# Designing an antibody Fv against an Arm DNA-binding domain

The target is the Arm DNA-binding domain-containing protein from Bilophila wadsworthia.

Target sequence: MPLTDTRIKAAKPTDKVYKIYDAEGLYIEVPLTGSKRWRFKYRINGKEKRISLGIYPEIGLKDARENVMKLESRLRRAGTPAS

Starting Fv, numbered sequentially along each of VH and VL: VH: QVQLVQSGAEVKKPGSSVKVSCKASGGTFSKLVIGWVRQAPGQGLEWVGSVTVSDGETNYARKFQGRVTITADKSSNIAYMELTSLRFEDTAVYYCARIGDYDDDDDDVDDDTGFGVWGQGTTVTVSS VL: QSALTQPPSASGSPGQSVTISCTGTYNDDDIFIPISWYQQHAGKVPKLMIFEDNLRASGVPDRFSGSKSGNTASLTVSGLQAEDEADYYCSSYDVIKQHFVFGGGTKLTVL

In silico complex, binder last:
């Protein structure tokens, strides 16, 4: 199921670092200590990569989703004419 | 933890080529991305290029396109950088470095955002 | 063609804070151009201090912090100590082009 701010706020550290997926490769990483971090898994030149999209709550769910859309748009433009 | 050990110093003439090696140990070589960074005497750091060891994919700085070839040999755990048509201004220390976080070799080994482990450097001197 | 501009020098007294800037020409969506910072003592290999704009590399003291706003990244060194005297380089990674660029470096002097 997609994330909500309520689910993100309620997510507590456990004995392991864990991930909660939103959609389309976006997830939030819940560390043992410290701030939750946005991660995005994407593909470039046929390879899976990932990038940090910032720290929750400084970067909110809406902003994280917008950053994914921006990156996907740029990847599509970069790959389509010359890849 | 990954360690990088480079080949020894080289003295070369203008117009010739140099091939610097970078041997990795203490980790899983096939999961690495190895970058090459040079530093001319008294100057700053300059990225040359990188190789993704798993499939040999390379990225080169525009300045070196056409003169540099970066490779990785998975059987020996050695990455190489070859620079051709050497000029006096290619005199520098050449570093190899692992891209990614220095902490651990977990499932996040494909982070491509920083040079966390550095070789000791290889001095290449181009002189007549 | 991205370029990163750093001041050639910076200085501070022991116990003070110093901020080193790194200004790029990258676009307004700077989240796709993560910044890293390296420390290099004279005659030594570079050491990663900060990656992904504001994350400290393993073993780096918390008096080193990074930030980024618009096209400018900053490294702040608080509680300056004599051993902080070194050259500091920023670097950007363009996630689309898969290219790195280094700044020209800043010589930090501890007075």
């Amino acid at each position: 199921m997609p994330l909500t701010d309520t689910r993100i706020k309620a997510a507590k550290p456990t004995d392991k670092v864990y991930k909660i997926y939103d959609a389309e490769g976006l997830y939030i990483e819940v560390p043992l200590t410290g701030s939750k971090r946005w991660r995005f898994k994407y593909r470039i030149n046929g390879k899976e990569k990932r990038i940090s999209l910032g720290i929750y709550p400084e970067i909110g769910l809406k902003d994280a989703r917008e950053n994914v859309m921006k990156l996907e748009s740029r990847l599509r433009r970069a790959g389509t004419p010359a890849s | 933890q990954v360690q990088l050990v480079q080949s020894g110093a080289e003295v070369k003439k203008p117009g010739s080529s140099v091939k610097v090696s970078c041997k990795a140990s203490g980790g899983t070589f096939s999961k690495l991305v190895i970058g090459w960074v040079r530093q001319a005497p008294g100057q700053g750091l300059e990225w040359v290029g990188s190789v993704t060891v798993s499939d040999g994919e390379t990225n080169y700085a525009r300045k070196f396109q056409g003169r540099v070839t970066i490779t990785a040999d998975k059987s020996s755990n050695i990455a190489y950088m070859e620079l051709t048509s050497l000029r006096f201004e290619d005199t520098a220390v050449y570093y190899c470095a692992r891209i990614g976080d220095y902490d651990d070799d977990d499932d996040d080994v494909d982070d491509d955002t920083g040079f966390g482990v550095w070789g000791q450097g290889t001095t290449v001197t181009v002189s007549s | 063609q991205s370029a990163l501009t750093q001041p050639p020098s910076a200085s501070g007294s022991p116990g003070q804070s110093v901020t080193i800037s790194c200004t790029g020409t990258y676009n307004d969506d700077d989240i796709f151009i993560p910044i890293s910072w390296y420390q290099q003592h004279a005659g030594k290999v570079p050491k990663l201090m900060i990656f992904e704009d504001n994350l400290r590399a393993s073993g780096v003291p918390d008096r080193f912090s990074g930030s980024k706003s618009g096209n400018t990244a900053s490294l702040t060194v608080s509680g300056l100590q004599a051993e902080d005297e070194a050259d500091y380089y920023c670097s950007s990674y363009d996630v689309i082009k898969q290219h790195f660029v280094f700044g020209g470096g800043t010589k930090l002097t501890v007075l």

All structures and outcomes here are computed predictions, with no binding measurements behind them.

## 1. VH E57W and VL N27Q/D29K

Problem: How do the replacements VH E57W and VL N27Q/D29K affect the starting design?

Solution: They are predicted to be neutral, so the start remains the working design. Tryptophan rests against target K47, as the glutamate did. VL D29K gives up a faint contact with target R74, but neighbouring VL D28 pairs with that arginine, perhaps compensating. VL position 27 has no lasting contact either way.

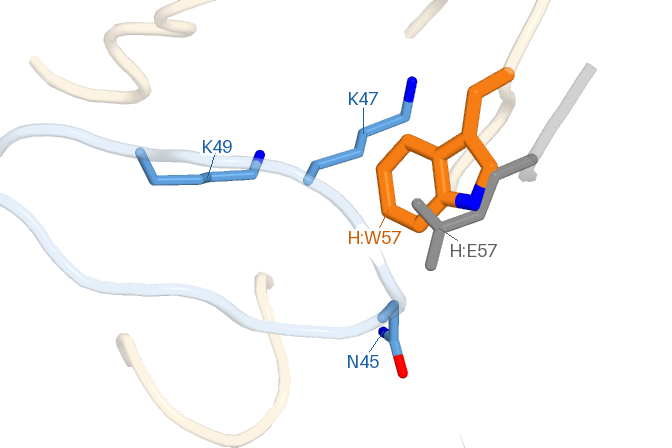
VH E57W near target N45, K47 and K49, with the old side chain gray, the new one orange and target residues blue. Throughout, dashed lines are the polar contacts of just the one model drawn; the discussion ignores those that don't recur across predictions.

## 2. VL I96D/Q98N

Problem: What happens with VL I96D/Q98N in CDR-L3?

Solution: This candidate is a poorer predicted binder and is dropped. VL I96 lies against target helix residues R74, L75 and A78, and VL Q98 against target I44. The candidate cannot be placed reliably, so its contacts are unknown. A charged aspartate plausibly suits that largely nonpolar patch badly, though the replacements are not tested apart.

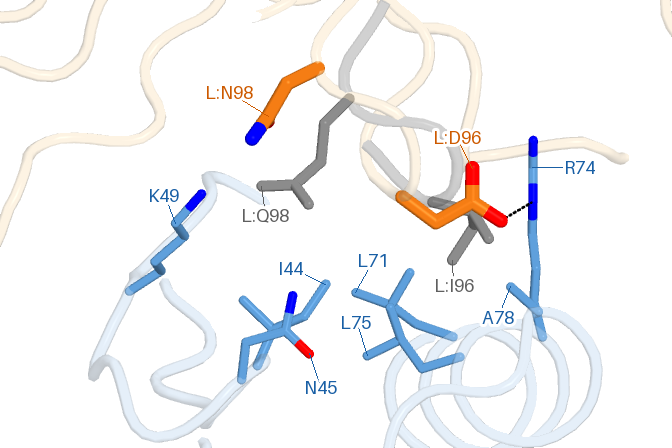
VL I96D/Q98N with target I44, R74, L75 and A78.

## 3. VH S54Y/D55Q and VL Q98I

Problem: Does VH S54Y/D55Q with VL Q98I alter the modelled interaction?

Solution: It stays about the same, as does the working design. VH D55Q reduces a salt bridge with target K47 to simple packing, and VL I98 only grazes target I44 and K49. VH Y54 finds no partner. New contacts from VH D106 and D108 to target K41 may offset the losses.

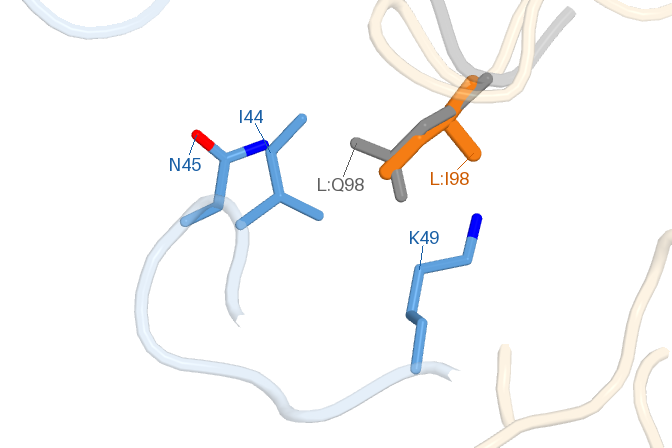
VL Q98I beside target I44, N45 and K49.

## 4. VH D55G/D112P

Problem: What is the effect of VH D55G/D112P?

Solution: Predicted affinity is essentially unchanged, and neither replacement is kept. Glycine removes the salt bridge to target K47. In CDR-H3, however, proline meets target I51 where the aspartate had no stable contact, and VH V109 settles along target strand residues E48, K49 and R50. The added packing may balance the missing charge pair.

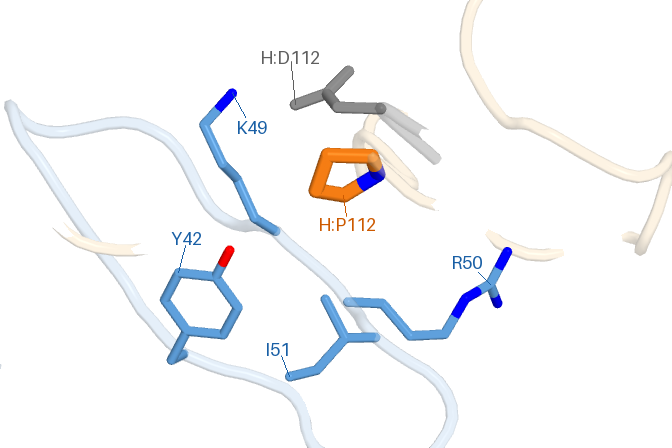
VH D112P near target Y42, K49, R50 and I51.

## 5. VH T52D and VL V95I/Q98N

Problem: How does VH T52D with VL V95I/Q98N fare?

Solution: The set is expected neither to help nor to hurt, and is left behind. VH D52 turns a marginal contact with target K47 into a salt bridge. VL I95 covers target I51 as valine did, while VL N98 exchanges packing on target I44 for a hydrogen bond to K49. Since Q98N is tolerated here, I96D is the likelier problem in candidate 2.

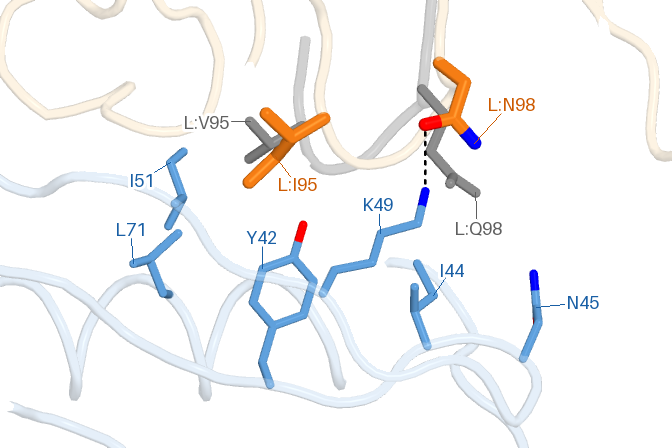
VL V95I/Q98N with target I44, K49 and I51.

## 6. VH T52S/Y102R and VL I96V

Problem: What follows from VH T52S/Y102R with VL I96V?

Solution: The modelled interaction gets stronger, and this becomes the working design. VL V96 keeps nonpolar contact with target R74 and L75 but no longer reaches A78, and VL D29 gains a salt bridge to target R77. VH S52, like threonine, just brushes target K47. VH R102, replacing a disengaged tyrosine, approaches the like charges of target R39 and R50. That would normally be unfavorable, so the contacts explain the gain only partly.

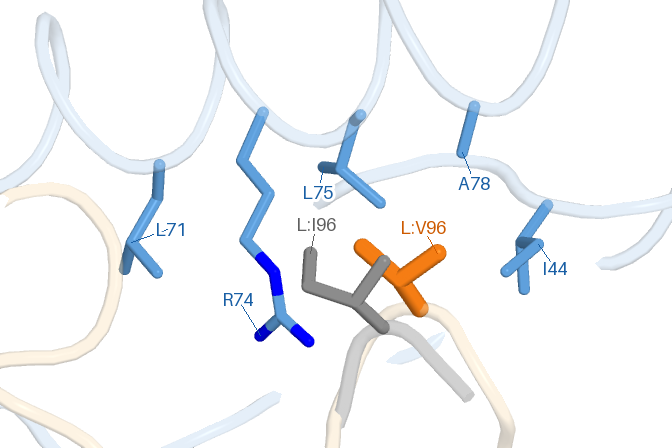
VL I96V beside target R74, L75 and A78.

## 7. VH V33A/G116D and VL F100W

Problem: How does the working design respond to VH V33A/G116D with VL F100W?

Solution: Predicted affinity is much higher, and all three replacements carry forward. None of these positions holds a contact with the target before or after, so the effect is presumably indirect, perhaps through loop shape. VH D105 gains a salt bridge to target R50, and VH D110 pairs its backbone with that of target E48. VH E57 trades packing on target K47 for a hydrogen bond to N45, while VL N54 loses its bond to target E58.

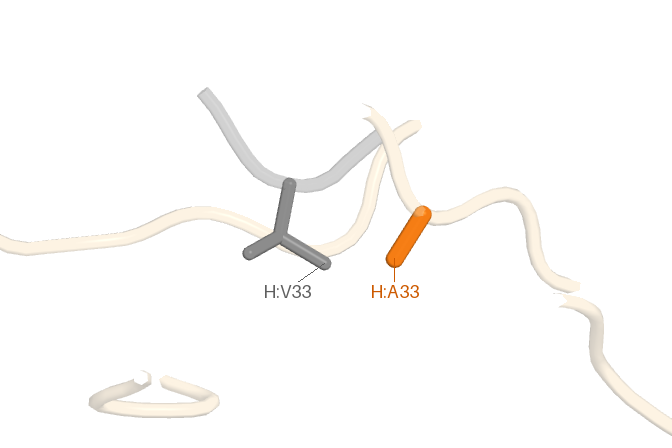
VH V33A, with no target residue close enough to draw.

## 8. VH D55G and VL D29E/I31L

Problem: What does VH D55G do alongside VL D29E/I31L?

Solution: The combination is expected to hurt and is discarded. VL E29 bridges to target R77, and VL position 31 shifts along the helix from target K70, L71 and R74 to N67, K70 and L71. Glycine again forfeits the salt bridge to target K47, and VH D105 loses target R50. New CDR-H3 pairings with target K19 and K41 apparently cannot compensate. D55G was tolerated in candidate 4, so its cost, if any, may depend on context.

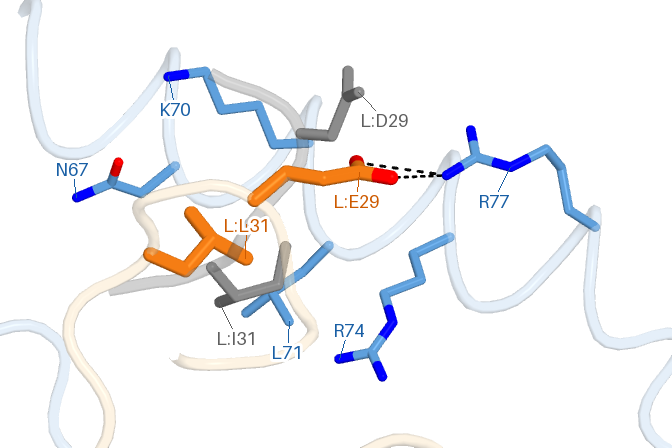
VL D29E/I31L along target N67, K70, L71, R74 and R77.

## 9. VH D111Y and VL N54D/V96I

Problem: Where does VH D111Y with VL N54D/V96I lead?

Solution: It gives a much poorer predicted binder, which is rejected. Tyrosine leans on target K49, abandoning the aspartate's salt bridge with R50. VH D108 moves near the similarly charged target E48, and hydrogen bonds from VH S52 and E57 disappear. VL D54 turns a hydrogen bond with target R37 into a salt bridge, and VL I96 keeps valine's partners, so suspicion falls mainly on D111Y.

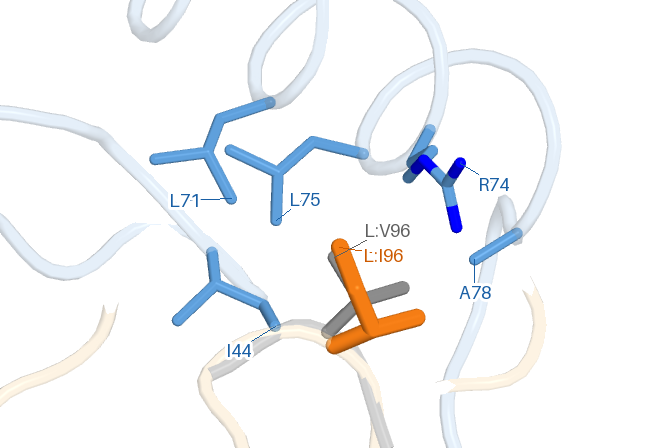
VL V96I near target L71, R74, L75 and A78.

## 10. VH R102Y/D110E/D112Y

Problem: What comes of VH R102Y/D110E/D112Y, all in CDR-H3?

Solution: These are predicted to be strongly deleterious, and the working design stands. VH R102 by now forms a salt bridge with target E29, which tyrosine reduces to a hydrogen bond. VH Y112 likewise swaps a salt bridge with target K49 for a hydrogen bond and packing. The longer VH E110 reaches target K47 but loses the backbone bond to E48. Charge pairing and backbone fit probably both suffer.

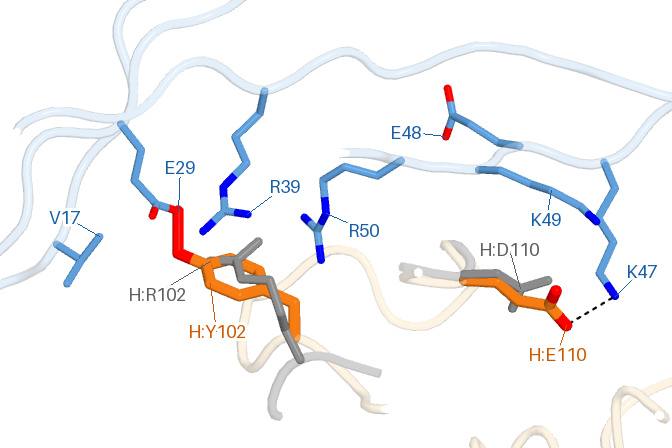
VH R102Y/D110E among target E29, R39, K47, E48, K49 and R50.

## 11. VL Y93L/H99R

Problem: What does VL Y93L/H99R do to predicted affinity?

Solution: It hardly moves, and the pair is not adopted. Leucine loses the tyrosine's fleeting contact with target Y42 and K49, and VL position 99 stays disengaged. Other changes seem to cancel: VL D29 pairs with target R74 as VL D94 lets go, and VL Q98 gains packing on target K49 while VL V96 leaves target L75.

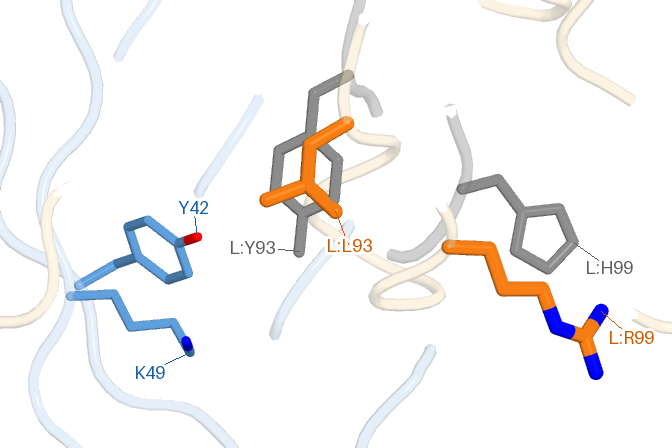
VL Y93L/H99R with target Y42 and K49.

## 12. VL I33S/Y93L

Problem: And if VL Y93L is paired with VL I33S?

Solution: This is a better predicted binder and takes over as the working design. Neither new side chain engages the target. VL D28 gains a backbone hydrogen bond to target K70 and VL Q98 packs against target K49, although packing on target L53 and I55 is lost. Comparison with candidate 11 points to I33S, perhaps by reshaping CDR-L1, but it is never tested alone.

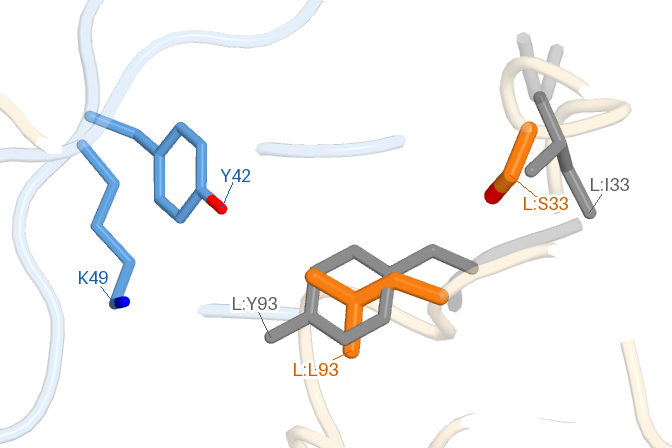
VL I33S/Y93L with target Y42 and K49.

## 13. VH R102Y/D108K/V109W

Problem: How is VH R102Y/D108K/V109W expected to perform?

Solution: The modelled interaction gets far weaker, so nothing is kept. VH K108 pairs with target E48, but VH Y102 loses target E29, and bulky VH W109 touches only K49 where valine lay along target E48, K49 and R50. The Fv shifts position, and VH D110 loses its backbone bonds and salt bridge. The new contacts seem a poor substitute for that close fit to the strand.

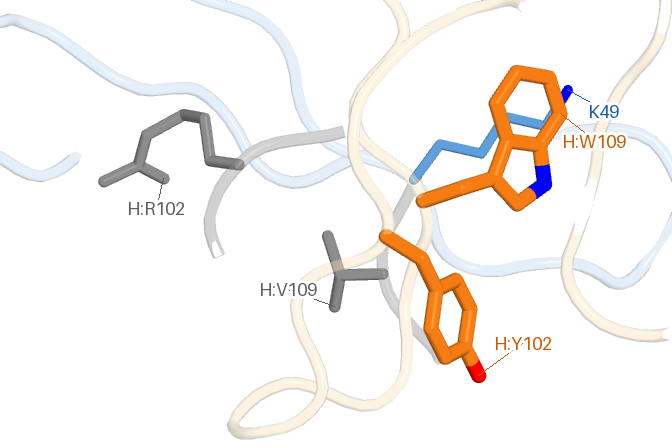
VH R102Y/V109W near target K49, with the old binder overlaid on the new pose.

## 14. VH D107G/D112F and VL I31F

Problem: What results from VH D107G/D112F with VL I31F?

Solution: Predicted affinity is much lower, and the candidate is set aside. Glycine removes a likely repulsion with target E48, but VH F112 cannot maintain the salt bridge to target K49. VL F31 touches only L71 where isoleucine spanned target N67, K70 and L71, and VL D28 loses its bond to target K70. Either aromatic residue could be responsible.

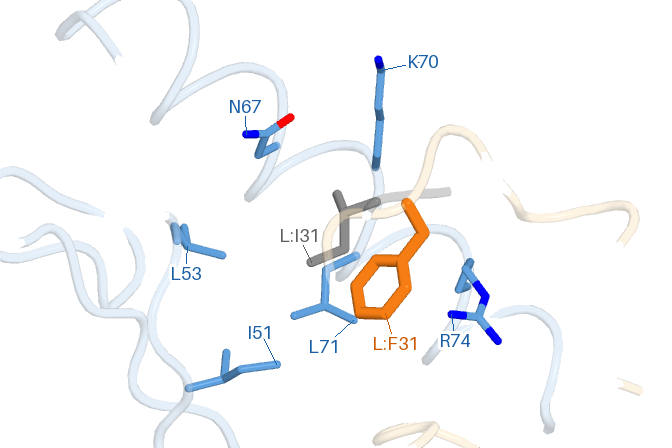
VL I31F near target N67, K70 and L71.

## 15. VH E57T and VL P34L

Problem: What is the outcome of VH E57T with VL P34L?

Solution: The pair is expected to hurt badly and is not retained. Short, uncharged threonine loses the glutamate's hydrogen bond to target N45 and salt bridge to K47. VL P34 sits against target I51 and S52, whereas leucine scarcely reaches S52. Neighbouring CDR-L1 contacts also rearrange, suggesting that proline's rigidity helps position the loop.

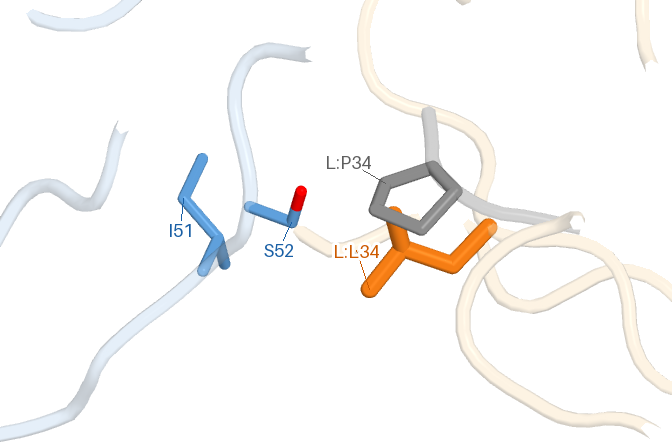
VL P34L beside target I51 and S52.

## What the predictions favor

Candidate 12 is the best design and a far better predicted binder than the start. It carries VH V33A/T52S/Y102R/G116D and VL I33S/Y93L/I96V/F100W.

Final sequence: VH: QVQLVQSGAEVKKPGSSVKVSCKASGGTFSKLAIGWVRQAPGQGLEWVGSVSVSDGETNYARKFQGRVTITADKSSNIAYMELTSLRFEDTAVYYCARIGDRDDDDDDVDDDTGFDVWGQGTTVTVSS VL: QSALTQPPSASGSPGQSVTISCTGTYNDDDIFSPISWYQQHAGKVPKLMIFEDNLRASGVPDRFSGSKSGNTASLTVSGLQAEDEADYYCSSLDVVKQHWVFGGGTKLTVL

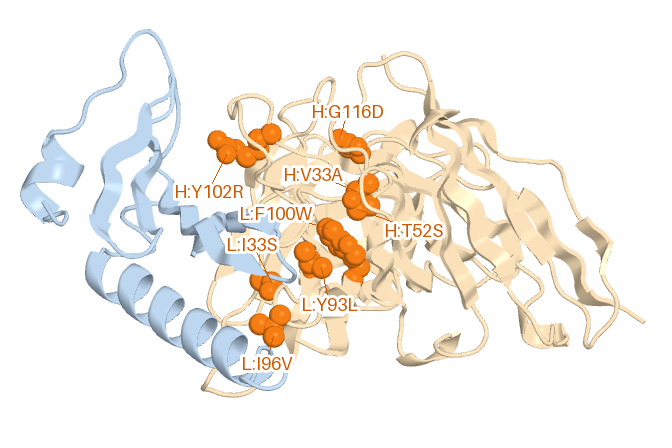
The final complex, with the target pale blue, the binder pale orange and side chains that differ from the start as orange spheres.

The predictions favor acidic side chains facing the target's basic strand: VH D55 and E57 at K47, VH D110 and D112 at K49, and VH D105 and D111 at R50. Compact VH V109 lies along this strand while VH D110 bonds to its backbone. VH R102 supplies a positive partner for target E29, and VL E52 a negative one for target R39.

Elsewhere they favor modest nonpolar residues: VL I31 and V96 on the target helix, and VL P34 and V95 on target I51. Around these, VL D29, D30 and D94 pair with target R74 and R77. Positions without direct contact also deserve attention, since the largest predicted gain comes from them.

The changes to avoid, with the caveat that none is tested alone, are aromatics at VH 102, 109, 111 and 112 or VL 31, aspartate at VL 96, shortening VH E57 and replacing VL P34.